Biochemist: How does a small protein grip a surface that mixes exposed hydrophobic side chains with charged and polar groups that are costly to pull out of water? That is the problem posed by this NIPSNAP domain-containing protein from oysters (Ostreidae).

The target sequence is: KMAANALLKNGKVIARSFAQASSIRSLHNDKVYELRTYSIKPKNFKEFYDLSVEHMHLRTNHSKLVGYWTSEIGGIFDMVHIWEYDNLQHRAKVRQAMTGDQEWSSKYISKVFPMMERLENVLLKLDSKSSLEQTNTGGVYEICCTEKPLKELPNTKGDGQLLGTFSTLIGSLNTSYQLWYHKSLDALVSSADLGTYGTHSTKSRLLLPTPWSPMK

The starting minibinder is: SNSALVSLLEEDEFRQTLRDHAREYGMTDPALIDRLLDALQEFVAESDLEDANLLNFILYLEENGESDLAALVGDGRGARRFAERFFKVMFAL

Predicted starting complex, target first:
Amino acid sequence: KMAANALLKNGKVIARSFAQASSIRSLHNDKVYELRTYSIKPKNFKEFYDLSVEHMHLRTNHSKLVGYWTSEIGGIFDMVHIWEYDNLQHRAKVRQAMTGDQEWSSKYISKVFPMMERLENVLLKLDSKSSLEQTNTGGVYEICCTEKPLKELPNTKGDGQLLGTFSTLIGSLNTSYQLWYHKSLDALVSSADLGTYGTHSTKSRLLLPTPWSPMK
Amino acid sequence: SNSALVSLLEEDEFRQTLRDHAREYGMTDPALIDRLLDALQEFVAESDLEDANLLNFILYLEENGESDLAALVGDGRGARRFAERFFKVMFAL
Repeated sequence: KMAANALLKNGKVIARSFAQASSIRSLHNDKVYELRTYSIKPKNFKEFYDLSVEHMHLRTNHSKLVGYWTSEIGGIFDMVHIWEYDNLQHRAKVRQAMTGDQEWSSKYISKVFPMMERLENVLLKLDSKSSLEQTNTGGVYEICCTEKPLKELPNTKGDGQLLGTFSTLIGSLNTSYQLWYHKSLDALVSSADLGTYGTHSTKSRLLLPTPWSPMK
Repeated sequence: SNSALVSLLEEDEFRQTLRDHAREYGMTDPALIDRLLDALQEFVAESDLEDANLLNFILYLEENGESDLAALVGDGRGARRFAERFFKVMFAL
């Protein structure tokens, strides 16, 4: 509500000269990402999941889903998902379009409304070196929320592939998020022993992709 | 621009879902629940997306002579949490 309005005001990137506008990196720097976490009531988890399998295409028709996961460790009945927007104005237009979408509202929102215990979100900026592209599939994911300074963030964690580094625009100030792909749970566990984030406060989640996730 | 949500709030099945959910937050008076849902429907129909929030709903209630409902939503635990949840999910976030 107020955070979204403030970000639209404060998140307006002063697009520099035409030279900056012609830069691929400058254009990609305007994008914003939203990390959403839904805590689902245990008694409703299977139904929520099944409805999402059937109807999530109604939501992804409106904007780009980066990935959607169940959380296995770090919140058992949590759904974790990341969305991409061109900017906050685009996000506002998407949200408005969804309130006018009869099919989305009646087939999904109305049914899942009572199933969710808590909804949280964080607005993020993707680091310019991040690709969000993975080379393999079928493994597991890890998202790490850390207070480690942005300039000191690791590029490696065991044999894991860093998919993206995000800095927080609104939400958990002075924190960053890193999304890792690991070929197996054993690989993830081995990576945890390495002290990658040092002594900085860090919270991680083991994530498993859902069938509707672009990242699998 | 909230036409899908207004239509949904008119559907018997969804209205019953909302009644059940309100009862889960401890609202026990069916007539009061229905008054709240009617007020929500009217407010949603008249609001732009950016104005559809709990504070403006409470102000709407006071402006429309629903002072007891406004107090309940503003100070009550059940009705307030239900209304906060309604706006968070239906108008997200």

Structural biologist: All structures and outcomes here come from computation, with nothing measured at the bench. Each round compares a binder variant with the template, the best design so far.

Biochemist: What does L93H do, at the binder's C-terminus?

Structural biologist: Predicted binding is about unchanged, so the template stays. Leucine only grazes target R36, R95 and L119, while histidine rests against target M98, apparently an even trade.

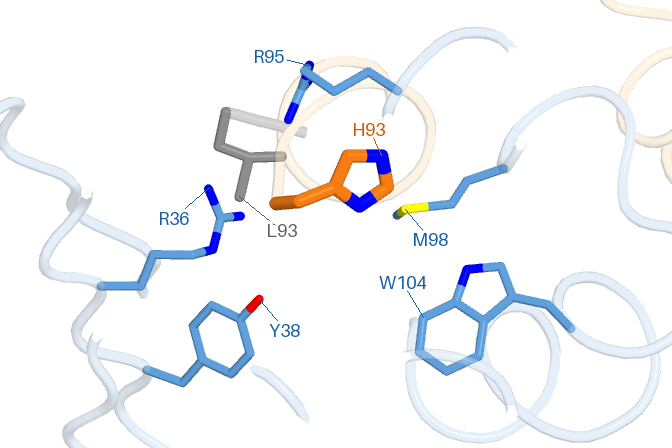
L93H, with the old binder overlaid on the new pose, shows the old side chain in gray, the new in orange and target residues including R95 and M98 in blue. Throughout, dashed lines are the polar contacts of just the one model drawn; the description keeps to bonds found in a majority of the models.

Biochemist: And L49Y+R85K, in a loop and helix 6?

Structural biologist: The pair is predicted to boost binding and becomes the template. Tyrosine keeps leucine's contacts with target R95 and Q96, reaches T99 and hydrogen-bonds to R95. Lysine bonds to the target backbone at F113 and M116, where arginine uses M116 and E117. Either replacement could be responsible.

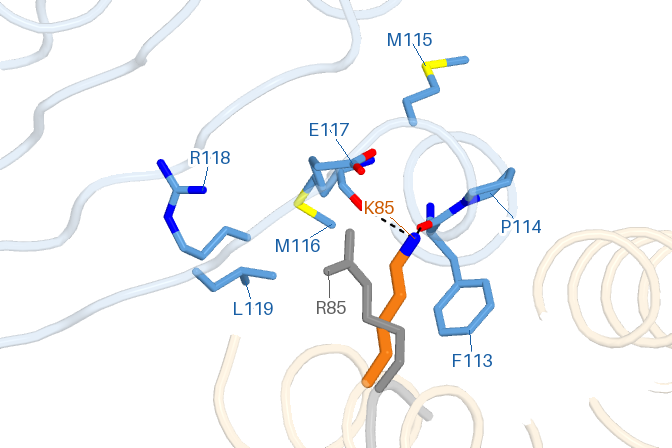
R85K beside target F113, M116 and E117.

Biochemist: What about A92D, in helix 6?

Structural biologist: It is predicted to bind far more tightly and is carried forward. Alanine offers backbone hydrogen bonds to target R36 and R95. Aspartate keeps them and adds salt bridges to target R36, R91 and R95. That arginine cluster seemingly outweighs repulsion from nearby target E34. Elsewhere, binder Y49 loses its hydrogen bond.

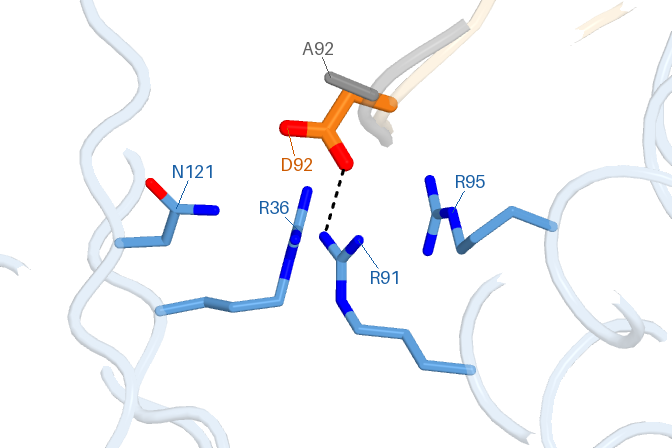
A92D among target R36, R91 and R95.

Biochemist: How do the loop replacements N2S+Y49Q fare?

Structural biologist: They are predicted to diminish binding. Serine loses asparagine's hydrogen bond to target T99, while glutamine touches the same residues as tyrosine without its broad ring. This round cannot separate the two effects.

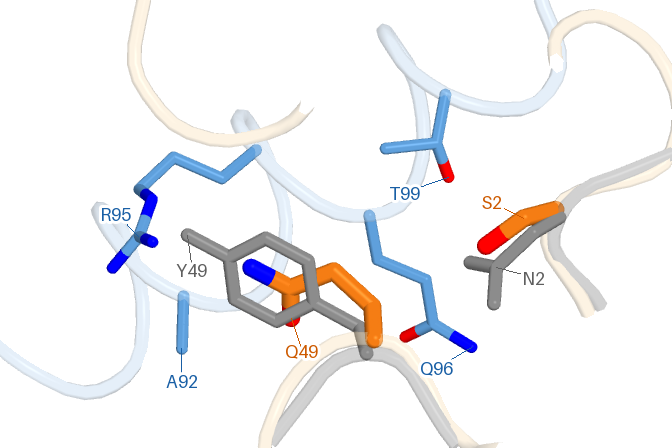
N2S+Y49Q near target R95, Q96 and T99, with the old binder overlaid.

Biochemist: And D92S?

Structural biologist: That is expected to be a much weaker binder. The backbone hydrogen bonds survive, but the salt bridges to the target's arginines vanish. Since alanine and serine both trail aspartate, negative charge is probably what counts.

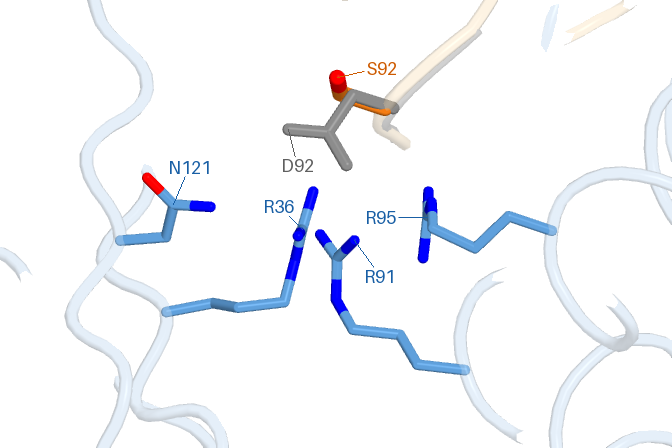
D92S facing target R36, R91 and R95.

Biochemist: What happens with V89E, a turn back along helix 6?

Structural biologist: Predicted binding falls sharply. Valine lies against target F113 and L119, and glutamate against F113 and M116. These nonpolar neighbours probably offer a carboxylate little in return for the water it sheds.

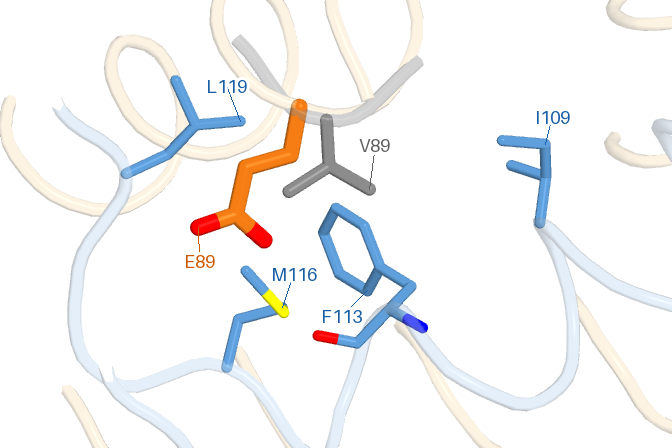
V89E beside target F113, M116 and L119.

Biochemist: And L8R+F91L, in helices 1 and 6?

Structural biologist: The variant is predicted to bind far more weakly. Arginine retains target S105 but trades S110 for S106, and the smaller residue 91 still meets target T99. The binder's N-terminal region loses contacts with target T99 and D101, suggesting a disturbed fit that either replacement could cause.

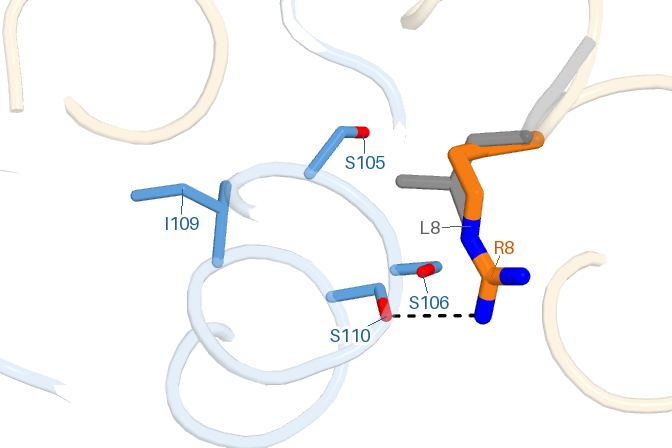
L8R near target S105, S106 and S110.

Biochemist: What about S3T+L8P, both in helix 1?

Structural biologist: They are predicted to diminish binding greatly. Threonine gives up serine's marginal contacts, while proline still touches target S105 and S110. Proline lacks a backbone NH and may distort the helix, which would fit binder L5 losing its backbone hydrogen bond to target T99, though its effect is not isolated.

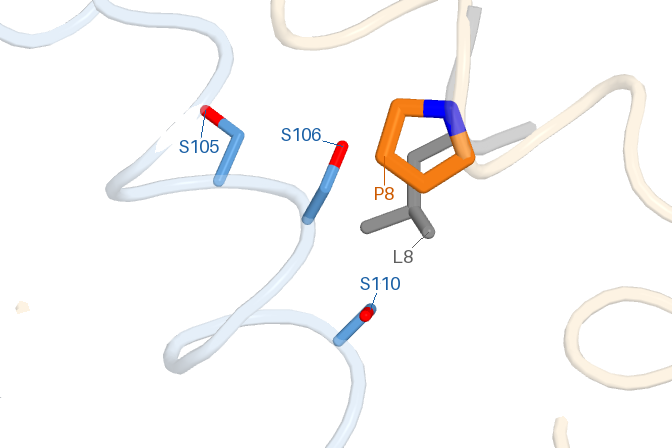
L8P near target S105, S106 and S110, with the old binder overlaid.

Biochemist: Back at the terminus, what does L93I do?

Structural biologist: Expected binding is much the same, so leucine stays. In this template it nestles among target Y38, Y108, I109 and M116. Isoleucine keeps those neighbours and adds L119, so the pocket appears to accept either shape.

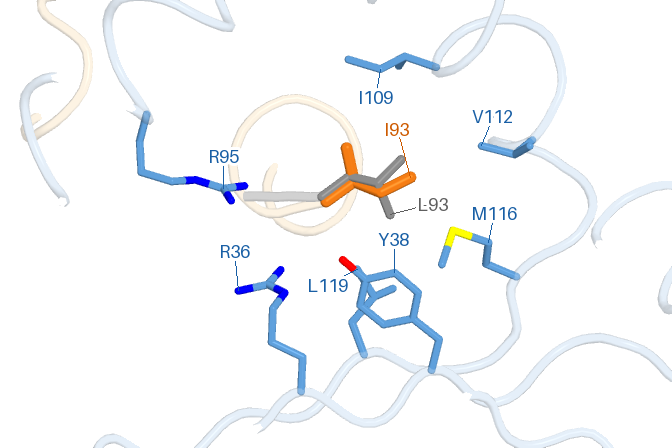
L93I among target Y38, I109, M116 and L119.

Biochemist: And the same swap in helix 1, L8I?

Structural biologist: This one is expected to be a stronger binder and becomes the template. Isoleucine holds on to target S105 and S110 and adds S106. Branching nearer the backbone may fit it more closely against that target helix.

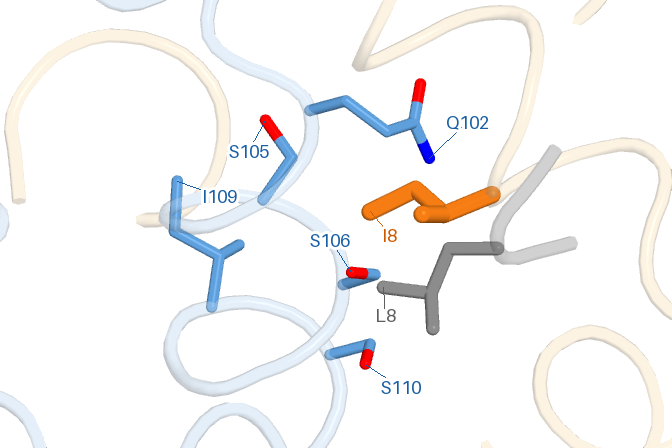
L8I against target S105, S106, I109 and S110.

Biochemist: How does N2W turn out?

Structural biologist: It is predicted to bind much more weakly. Tryptophan still touches target T99 but loses asparagine's hydrogen bond, and binder S1 loses its backbone bond there too. A compact polar partner seems to suit this threonine better than a bulky ring.

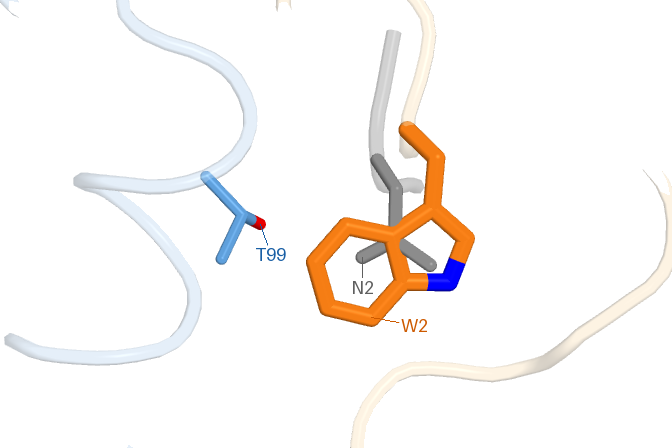
N2W next to target T99.

Biochemist: What about L93R?

Structural biologist: It is predicted to diminish binding. Leucine's hydrophobic contacts and backbone bond to target R95 disappear, arginine finds no lasting partner, and the binder shifts. A positive charge probably suits neither the pocket nor the target arginines nearby.

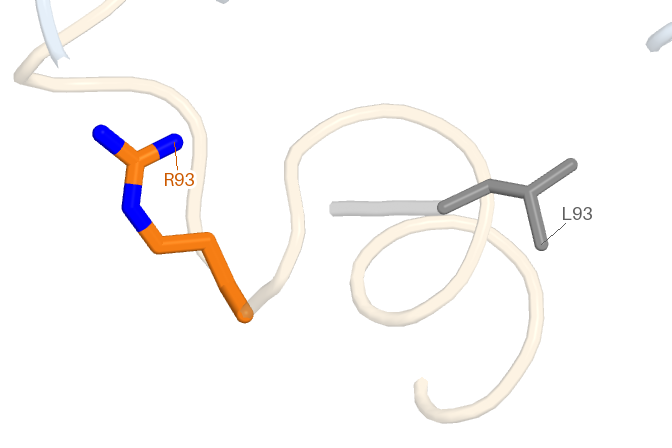
L93R with the old binder overlaid and no target residue close enough to draw.

Biochemist: And H21S, in helix 2?

Structural biologist: It is predicted to bind more tightly, giving a new template. Histidine leans on target F113 and P114, whereas serine scarcely reaches F113. Relief of crowding is possible, but the contacts don't explain the gain.

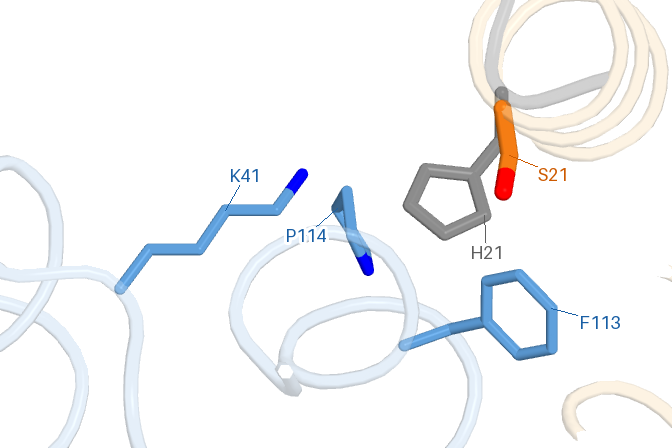
H21S near target K41, F113 and P114.

Biochemist: What follows from L5K+E13D, in helices 1 and 2?

Structural biologist: A far weaker binder is expected. Leucine's contact with target T99 and glutamate's faint one with target K111 both go. The binder moves, and its N2 and A4 lose their hydrogen bonds to target T99. I suspect the lysine, but the pairing leaves that open.

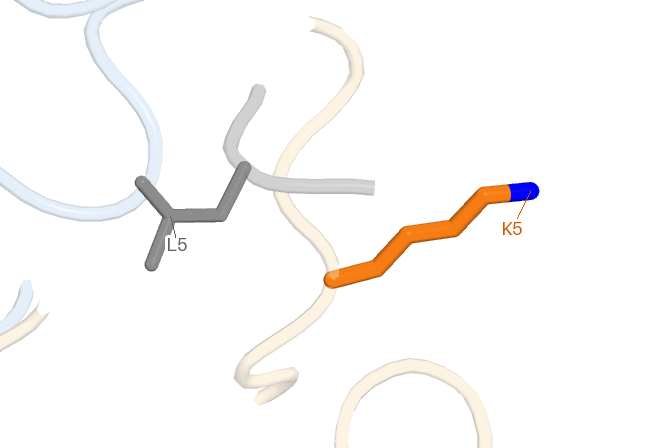
L5K with the old binder overlaid and no target residue within drawing range.

Biochemist: And S21L?

Structural biologist: That is predicted to diminish binding, even though leucine restores contact with target F113. Serine beats both histidine and leucine, which suggests that a small side chain suits this position.

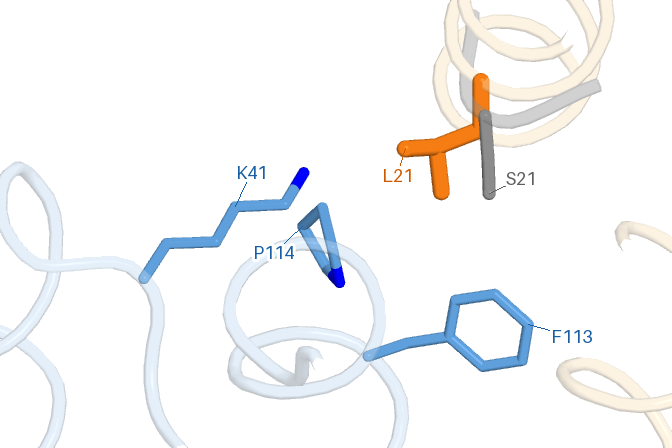
S21L near target K41, F113 and P114.

Biochemist: What does L18D do, also in helix 2?

Structural biologist: It is predicted to bind far more weakly. Leucine sits against target F113, and a charge probably cannot replace that hydrophobic contact. The variant cannot be placed reliably on the target, so its own contacts are unknown.

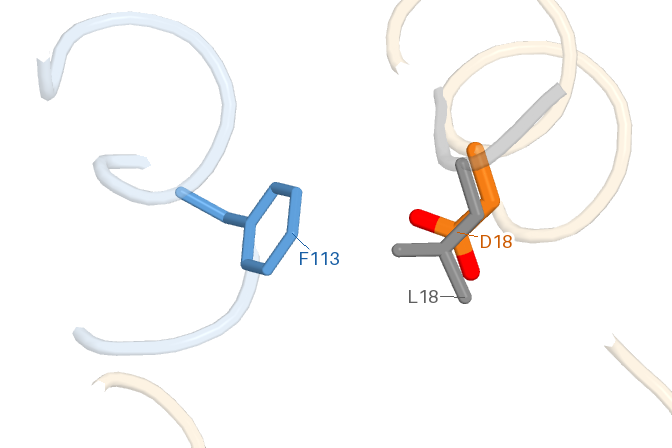
L18D beside target F113, with the variant laid onto the template's pose.

Biochemist: How about Y49F+V89M?

Structural biologist: Together they are predicted to diminish binding greatly. Both positions keep their target neighbours, R95, Q96 and T99 for the ring and F113 and M116 for methionine, yet binder I8, K85 and L93 lose some packing. The missing hydroxyl or the longer side chain could matter; the contacts don't settle which.

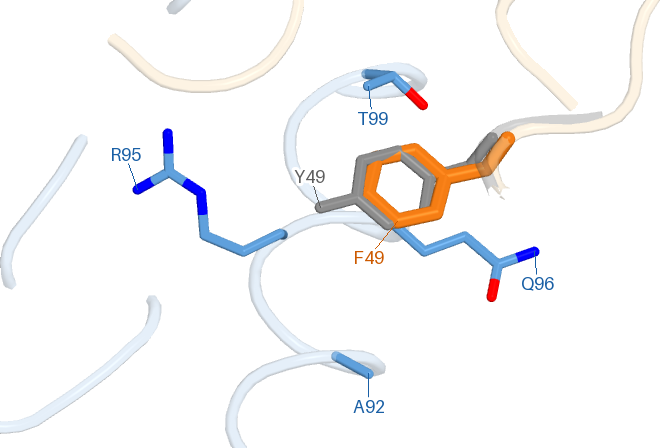
Y49F beside target R95, Q96 and T99.

Biochemist: And S7Y+E63Y, in helices 1 and 4?

Structural biologist: This round leaves predicted binding about level, and the template stands. Tyrosine 7 makes fuller contact with target Q102 than serine does, to no evident benefit, while position 63 has no stable target partner either way.

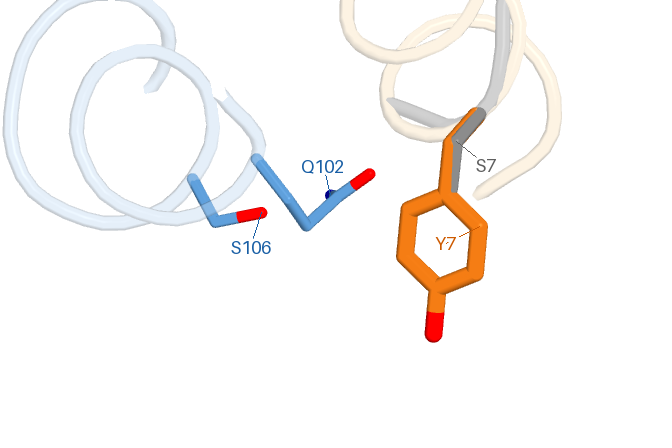
S7Y near target Q102 and S106, with the old binder overlaid.

Biochemist: Which design comes out best overall?

Structural biologist: The one carrying L8I+H21S+L49Y+R85K+A92D, which is predicted to bind far more tightly than the start, with a confidently modelled interface.

Its sequence is: SNSALVSILEEDEFRQTLRDSAREYGMTDPALIDRLLDALQEFVAESDYEDANLLNFILYLEENGESDLAALVGDGRGARRFAEKFFKVMFDL

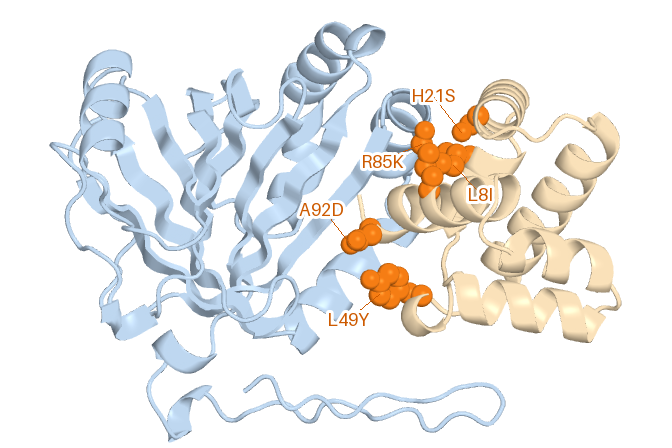
The whole final complex, with the target pale blue, the binder pale orange and side chains that differ from the start as orange spheres.

Biochemist: So what does this target want from a binder?

Structural biologist: Most clearly, the predictions favor a carboxylate at binder position 92, facing target R36, R91 and R95. Beside it they favor hydrophobic packing: binder L18 and V89 against target F113, and leucine or isoleucine at 93 in the pocket around target Y38 and M116. Isoleucine suits binder position 8, small serine suits 21, and asparagine at 2 supplies a hydrogen bond to target T99. Binder Y49 and K85 are supported as a pair.

They disfavor charge at binder positions 18, 89 and 93, bulk at 2 and 21, and removal of the acid at 92. Evidence against charge at 5 or 8, proline at 8 and methionine at 89 is less direct, since each comes with another replacement. Overall, the predictions favor putting charge where the target answers it and keeping the hydrophobic contacts nonpolar.